# Nanobody variants against a Sphingomonas Tox-REase-5 domain-containing protein

The starting design is a 117-residue nanobody (VHH) that sits on a patch of strands, loops and a helix end in a Tox-REase-5 domain-containing protein from Sphingomonas. All structures and binding effects described here are computed, and none has been measured.

Target sequence, possibly one domain of the protein: MPPWKQYNDTAPGAQPGYALALTLTLPDGSQQEVRFDGIEGDYVIDRKWSIVDSACGREQAFRQSAVLEQQRLFATWEVPSQQQKTRAVHFLKKLGIRNIKVRMVAP

Starting design: QVQLQESGGGLVQAGGSLRLSCKASGIILDRGTTTWYRQAPGKERELVALIIGVNSTNTVDSVKGRFTISRDNVQNTVYLEMNNLKPEDTAVYYCNARNGFTGLNYWGQGTQVTVSS

This is the structural model for those sequences.
Amino acid sequence: MPPWKQYNDTAPGAQPGYALALTLTLPDGSQQEVRFDGIEGDYVIDRKWSIVDSACGREQAFRQSAVLEQQRLFATWEVPSQQQKTRAVHFLKKLGIRNIKVRMVAP
Amino acid sequence: QVQLQESGGGLVQAGGSLRLSCKASGIILDRGTTTWYRQAPGKERELVALIIGVNSTNTVDSVKGRFTISRDNVQNTVYLEMNNLKPEDTAVYYCNARNGFTGLNYWGQGTQVTVSS
């Protein structure tokens, strides 16, 4: 089992074979699902084994931020180390995303 | 004091429909997470559907397209509309509501759904 999958599968509220999804409504009225690993209290949880500043990663972060605004929810990114936390905080700040916070949760 | 009351279960023929209700008091379901679980005899309790946030709904693959979860915020009630029921849907259905402030989960007593062939 890859380390990232074990880490993600142990997120709060995770269900094997079932990904939590929030519904994002686009300007044309169509809907997309935005997936998260779990939920804790009023926060949806996404576990990130590593943070990479890429086009895909930026698009995912923007989609997550947009759906959180529409659903009036907040998210926590859980990362395995202080190094990844520093990267994630910098990444989200650079993108101007304010509805996702970061917490370190060691494996 | 928090109470969840499930209702709407019963005996139905395969292909039939039922609508389960989970009425809450002492907790506001609006924008919280409300989940339907079911437990068949001899099996572990399994998630069926949940509603979270303003209007995000999730259903497991085995009931996708047949079951729909919804919430009425005026009545403080969450529904599970079950269509095209199959004998394997036979179970006790439980409502769970999560208090976002305390993180505590509250459970109803369950309602029996029995689907005959």
């Amino acid at each position: 089992m890859p380390p990232w999958k074990q880490y993600n599968d142990t997120a709060p509220g995770a269900q094997p074979g079932y990904a939590l999804a929030l519904t994002l409504t686009l300007p044309d009225g169509s809907q997309q699902e935005v997936r998260f690993d779990g939920i804790e209290g009023d926060y949806v949880i996404d576990r990130k084994w590593s943070i990479v500043d890429s086009a895909c990663g930026r698009e995912q972060a923007f989609r997550q931020s947009a759906v959180l605004e529409q659903q009036r929810l907040f998210a926590t990114w859980e990362v395995p180390s202080q190094q990844q936390k520093t990267r994630a905080v910098h990444f989200l700040k650079k993108l101007g995303i304010r509805n996702i916070k970061v917490r370190m949760v060691a494996p | 004091q928090v109470q969840l009351q499930e209702s709407g279960g019963g005996l139905v023929q395969a292909g039939g429909s039922l609508r389960l209700s989970c009425k809450a008091s002492g907790i506001i379901l609006d924008r919280g997470t409300t989940t339907w679980y079911r437990q068949a005899p001899g099996k572990e309790r399994e998630l069926v559907a949940l509603i979270i946030g303003v209007n995000s709904t999730n259903t497991v693959d085995s009931v996708k397209g047949r079951f729909t979860i919804s919430r009425d915020n005026v009545q403080n009630t969450v529904y599970l509309e079950m269509n095209n029921l199959k004998p394997e849907d036979t179970a006790v259905y439980y409502c769970n509501a999560r208090n976002g402030f305390t993180g505590l989960n509250y459970w109803g007593q369950g309602t029996q759904v029995t689907v005959s062939s």

Numbering runs sequentially along each chain rather than by an antibody scheme. The binder's CDR2 makes most of the contacts. Its Val54, Asn55 and Ser56 hydrogen bond to target Gln71, while its Leu50 and Ile52 cover a largely hydrophobic surface formed by target Tyr18, Leu20, Ile39 and Leu73. Binder Asn58 and framework residues Leu47 and Val60 also gather around target Tyr18. In CDR1, Thr33 touches target Ile39, and Arg31 lies against the similarly charged target Arg72. In CDR3, Arg98 rests on target Gly41.

Each trial mutates the template, meaning the best design so far, and is compared with it.

## Trial 1: V54H

With V54H in CDR2, predicted affinity falls. Histidine keeps the backbone hydrogen bonds and packing that valine has with target Gln71, but loses the contact with target Arg72. A compact, branched side chain probably fits this helix end better than a polar ring.

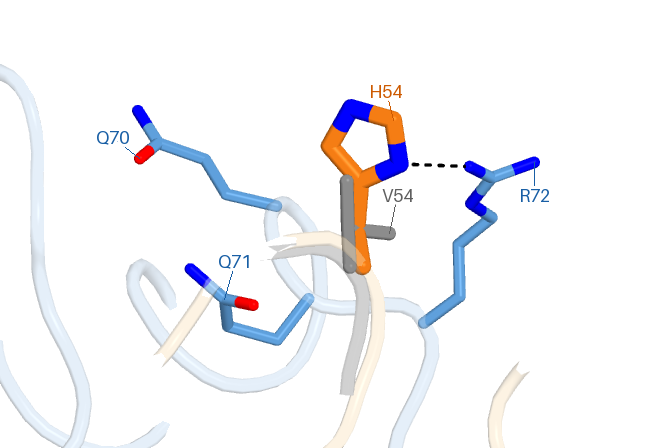
V54H beside target Gln70, Gln71 and Arg72, with the old side chain in gray, the new one in orange and target residues in blue. Dashes in these pictures mark polar contacts in a single prediction; the description keeps to bonds found in a majority of the models.

## Trial 2: G53Q/R98L

G53Q/R98L ranks far lower. In the template, CDR2 Gly53 only grazes target Gln71 and Leu73, and CDR3 Arg98 lies against target Gly41. The variant cannot be placed reliably on the target. Glutamine may crowd the CDR2 turn, and leucine removes a positive charge near target Glu40, but the two effects cannot be separated.

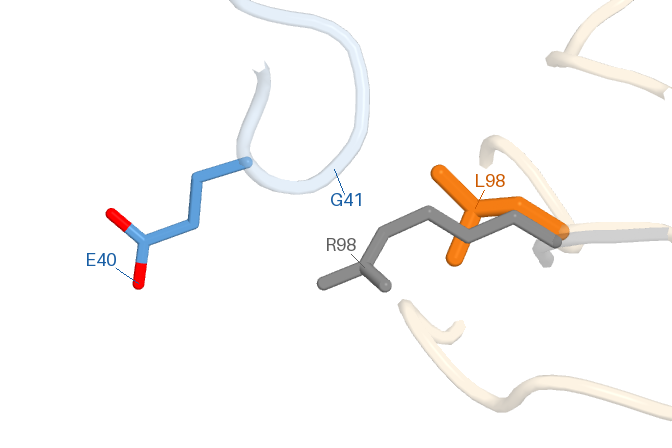
R98L near target Glu40 and Gly41, with the variant laid onto the template's pose.

## Trial 3: I52W/R98L

I52W/R98L is predicted to destabilize the complex severely. Binder Ile52 normally fits against target Ile39 and Leu73, and no dependable binding mode emerges for the variant. Tryptophan is hydrophobic too, but may be too bulky for this spot. Since R98L is shared with trial 2, losing the arginine could also account for both results.

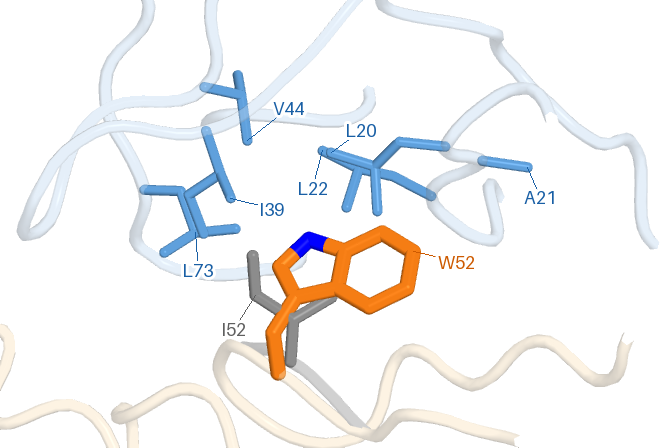
I52W overlaid on the template's pose, among target Leu20, Ala21, Leu22, Ile39, Val44 and Leu73.

## Trial 4: G53L/S56G

The CDR2 pair G53L/S56G is expected to hurt badly. Binder Ser56 touches target Leu22 and hydrogen bonds to target Gln71 and the Thr23 backbone, bridging a helix and a strand. Glycine removes its hydroxyl, while leucine adds bulk where binder Gly53 has no side chain. Either could be responsible, and the variant's placement is too uncertain to tell.

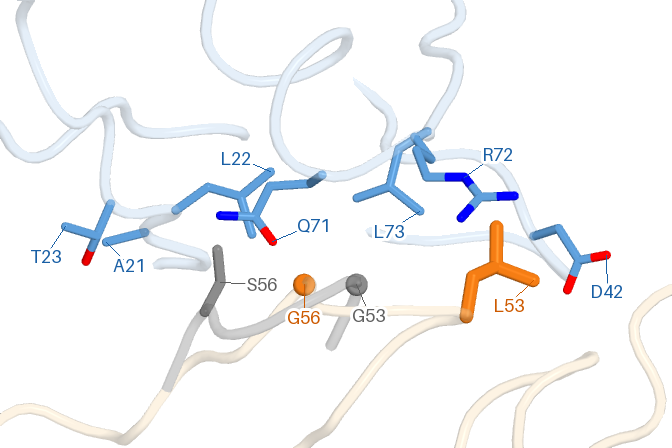
G53L/S56G with target Ala21, Leu22, Thr23, Asp42, Gln71, Arg72 and Leu73.

## Trial 5: N55L/S56G

After N55L/S56G, predicted affinity falls sharply. Both original binder residues hydrogen bond to target Gln71 through their side chains, which neither leucine nor glycine can do. No trustworthy arrangement of the complex results, plausibly because this polar network helps position CDR2.

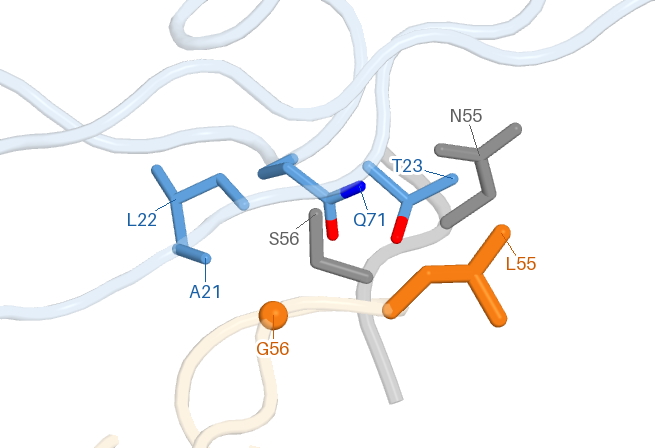
N55L/S56G beside target Ala21, Leu22, Thr23 and Gln71.

## Trial 6: T102E

T102E ranks about level with the template and is not adopted here. Neither threonine nor glutamate at this CDR3 position makes lasting contact with the target, which probably explains why the added negative charge matters so little.

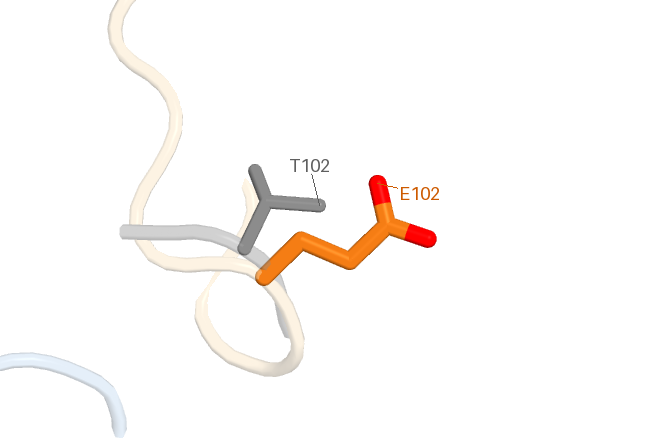
T102E, with no target residue near enough to be drawn.

## Trial 7: L50V

L50V in CDR2 ranks lower. Leucine reaches target Tyr18 and Leu20, whereas valine, shorter by a carbon, merely brushes the tyrosine. Hydrophobic character alone seems insufficient here: the side chain also needs the length to span the gap.

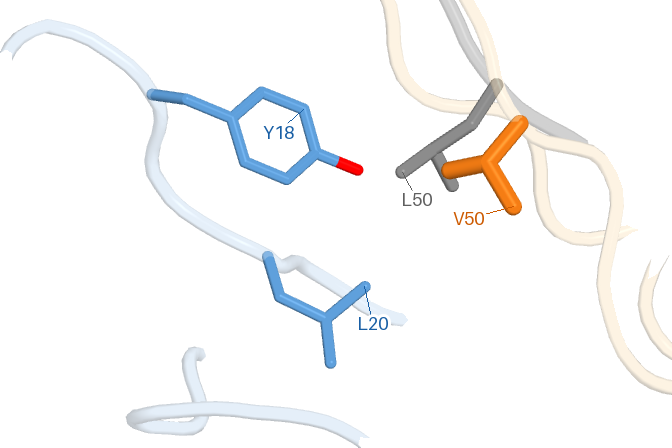
L50V facing target Tyr18 and Leu20.

## Trial 8: N55Q

N55Q is predicted to destabilize the complex greatly. Binder Asn55 hydrogen bonds to target Gln71 through both backbone and side chain, while the glutamine variant has no well-defined placement. The amide is preserved and simply sits a methylene farther out, which suggests that exact geometry matters at this position.

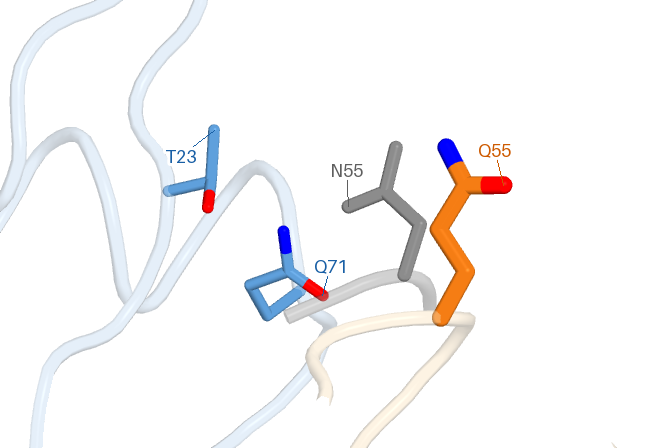
N55Q next to target Thr23 and Gln71.

## Trial 9: N99R/T102E

With N99R/T102E in CDR3, predicted affinity rises, and both mutations enter the template. Binder Asn99 has no persistent target contact, but arginine just reaches target Asp42. Binder Glu102 still has no partner. Elsewhere, binder Thr33 gains a hydrogen bond to the backbone of target Gly41, binder Arg31 parts from target Arg72, and binder Leu47 leaves target Gln15.

Because T102E alone is neutral, N99R is the likelier cause, perhaps through attraction to the acidic loop around target Asp42.

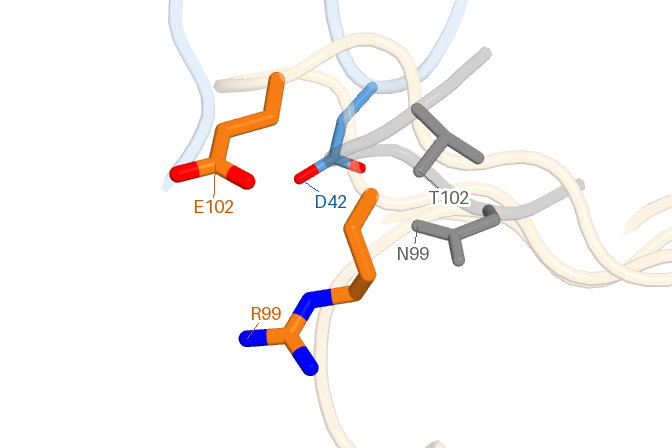
N99R/T102E shown with target Asp42.

## Trial 10: S56H

S56H is expected to hurt considerably. Histidine still touches target Leu22 and finds a hydrogen bond to the backbone of target Ala21, but gives up serine's bonds to target Thr23 and Gln71. Binder Asn58 loses its own bond to that alanine, and binder Arg31 again approaches target Arg72. A new salt bridge from binder Glu102 to target Arg103 does not make up the difference. The site appears to need a small polar residue.

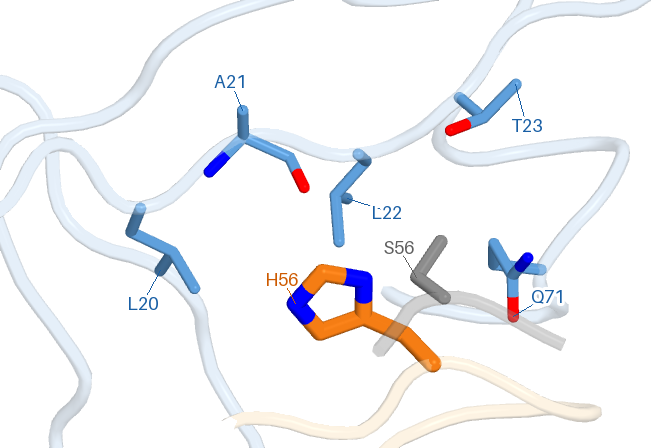
S56H among target Leu20, Ala21, Leu22, Thr23 and Gln71.

## Trial 11: N55A

N55A ranks far below the template. The backbone hydrogen bond to target Gln71 survives, and the side-chain bond is the only contact lost. Together with N55Q, this suggests that the position needs an amide at asparagine's particular reach, though asparagine may also help shape the CDR2 turn.

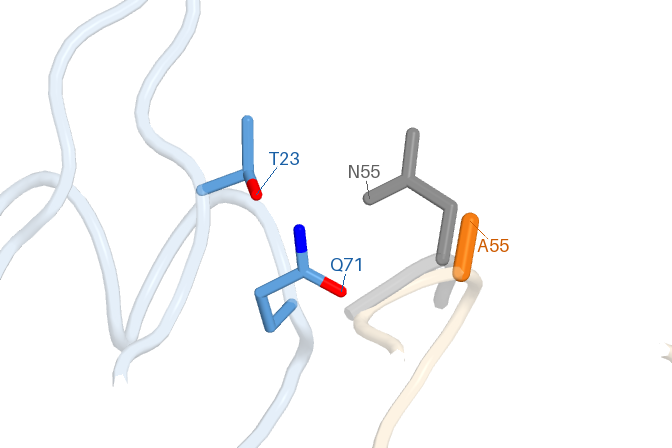
N55A beside target Thr23 and Gln71.

## Trial 12: V54I/S56T

V54I/S56T makes predicted affinity fall steeply. In the template, these binder residues lie against target Leu22, Thr23, Gln71 and Arg72, but the variant's contacts cannot be assigned with confidence. Each mutation adds just one carbon and keeps the original chemistry, so this part of CDR2 may have very little spare room. Which addition matters is unresolved.

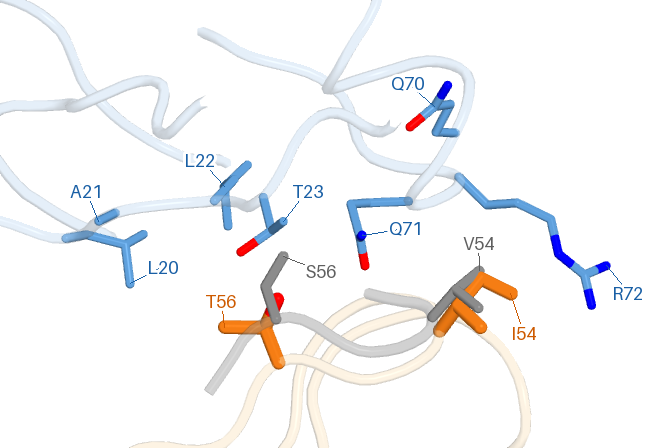
V54I/S56T with target Leu20, Ala21, Leu22, Thr23, Gln70, Gln71 and Arg72.

## Trial 13: G100Y

G100Y in CDR3 is predicted to stabilize the complex and is carried forward. Glycine only skims target Gly41, Asp42 and Tyr43. Tyrosine lies against target Glu40 and Tyr43, and its backbone hydrogen bonds to target Asp42. The ring probably helps by covering surface that glycine leaves open, and it may also stiffen the loop.

Contacts shift elsewhere too. Binder Thr33 moves from target Ile39 to Gly41, and binder Leu47 from target Tyr18 to Gln15. Binder Thr59 gains a backbone hydrogen bond to target Tyr18, while binder Ile52 loses touch with target Ile39.

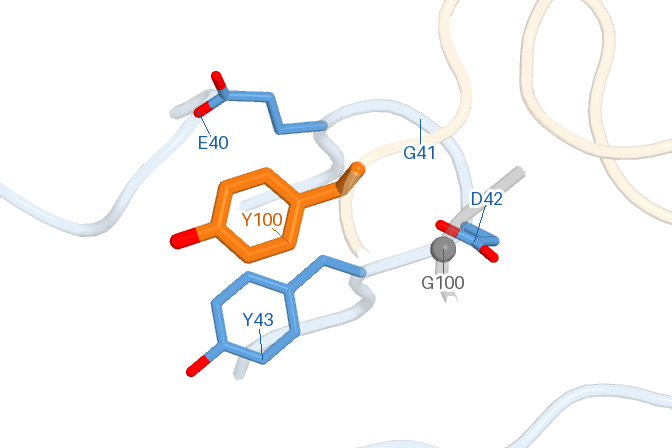
G100Y alongside target Glu40, Gly41, Asp42 and Tyr43.

## Trial 14: G32E

G32E in CDR1 ranks higher and joins the template. Neither glycine nor glutamate holds a consistent contact with the target, and the only addition is packing between binder Asn58 and target Leu20. The contacts do not explain this gain well.

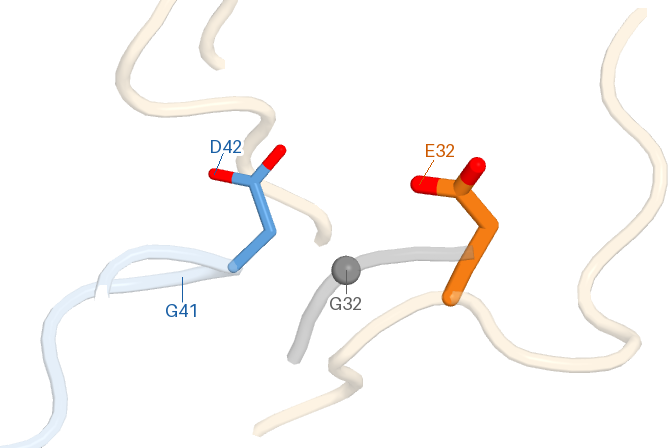
G32E shown with target Gly41 and Asp42.

## Trial 15: Y100G

On the reversion Y100G, predicted affinity falls a long way. Packing against target Glu40 and Tyr43 disappears, and the hydrogen bond to target Asp42 dwindles to a faint touch. Binder Thr33 also lets go of target Gly41, and binder Ile52 of target Leu22. Added contacts at target Tyr18 and Ala21 do not compensate, supporting the view that binder Tyr100 steadies this side of the interface.

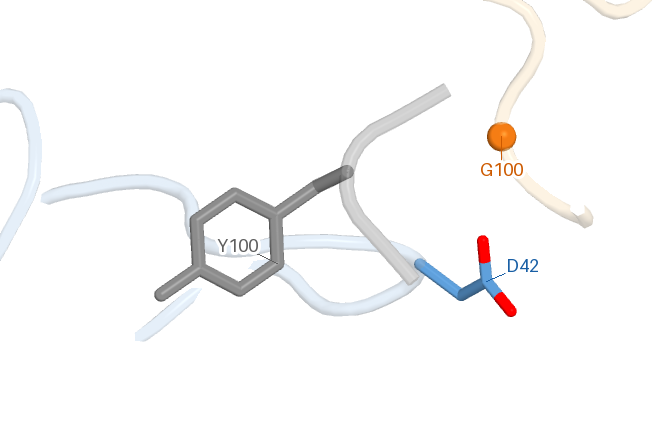
Y100G near target Asp42, with the old binder laid onto the new pose.

## Trial 16: Y100A/F101R

Y100A/F101R is expected to hurt. Alanine keeps the backbone hydrogen bond to target Asp42 but lacks tyrosine's contacts with target Glu40 and Tyr43. Binder Phe101 covers target Asp42 and Tyr43, whereas arginine touches only the latter and forms no salt bridge. Farther off, binder Asn58 loses its hydrogen bond to target Tyr18, and binder Asp61 gains a backbone bond with target Gly17.

The drop is smaller than with Y100G, perhaps because the bond to target Asp42 survives, although the paired mutation leaves this uncertain.

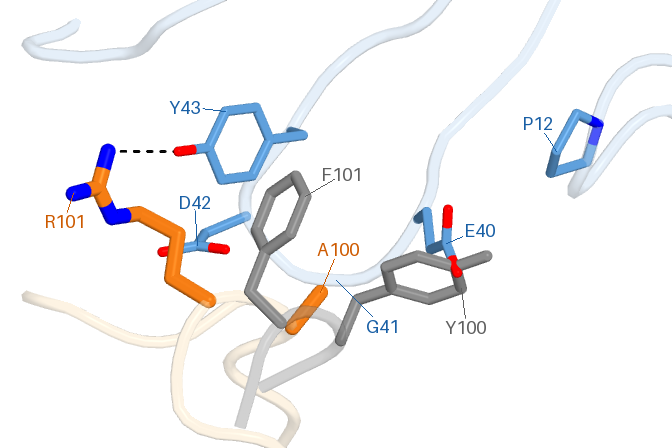
Y100A/F101R with target Pro12, Glu40, Gly41, Asp42 and Tyr43.

## Trial 17: L50S/I52E

L50S/I52E is predicted to destabilize the complex strongly. In this template, binder Leu50 meets target Ile39, and binder Ile52 nestles among target Leu22, Ile39 and Leu73. The variant yields no convincing bound structure. Serine would shrink the hydrophobic contact and glutamate would put a charge among nonpolar side chains, so both probably contribute.

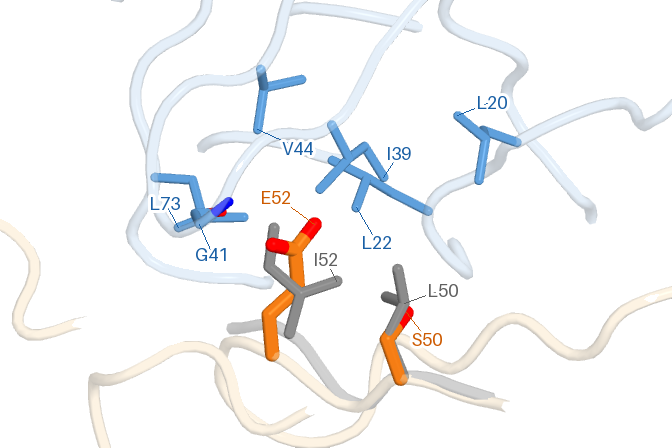
L50S/I52E overlaid on the template's pose, with target Leu20, Leu22, Ile39, Gly41, Val44 and Leu73.

## The final design

The best design carries G32E/N99R/G100Y/T102E and ranks far higher than the start.

Final sequence: QVQLQESGGGLVQAGGSLRLSCKASGIILDRETTTWYRQAPGKERELVALIIGVNSTNTVDSVKGRFTISRDNVQNTVYLEMNNLKPEDTAVYYCNARRYFEGLNYWGQGTQVTVSS

Its interface is predicted with moderate confidence. CDR2 is unchanged in sequence, and CDR3 now covers target Glu40 through Tyr43, with a salt bridge from binder Arg98 to that glutamate. Binder Arg31 is once more beside target Arg72, so their separation in trial 9 does not last.

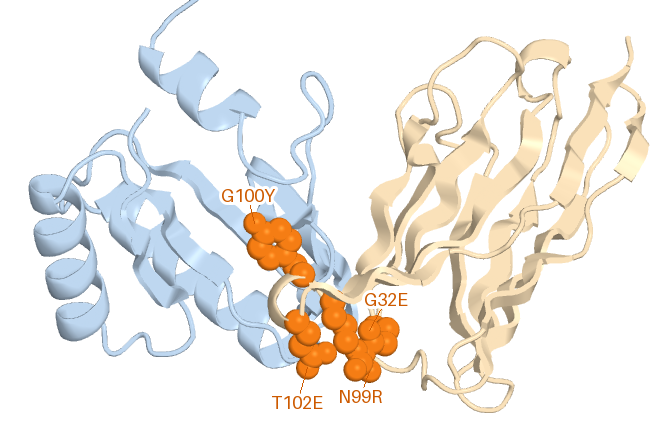
The whole final complex, with the target in pale blue, the binder in pale orange and side chains that differ from the start as orange spheres.

## What this target wants from a binder

The predictions favor a closely fitted CDR2 around target Gln71: a compact valine at binder position 54, asparagine's short amide at 55 and serine's small hydroxyl at 56. Next to these, they favor aliphatic residues on the target's hydrophobic patch, with leucine's reach at position 50 and isoleucine at 52, although the latter is varied only in pairs.

Against target Glu40 through Tyr43, they favor tyrosine at binder position 100 and probably a positive charge at 99. Keeping binder Gly53, Arg98 and Phe101 looks prudent, again on paired evidence alone. Glutamate is preferred to glycine at binder position 32 for unclear reasons, and is tolerated at 102.

The predictions argue against adding bulk to the CDR2 turn, removing its hydrogen-bonding side chains, placing short or charged residues on the hydrophobic patch, and stripping the aromatic ring from binder position 100.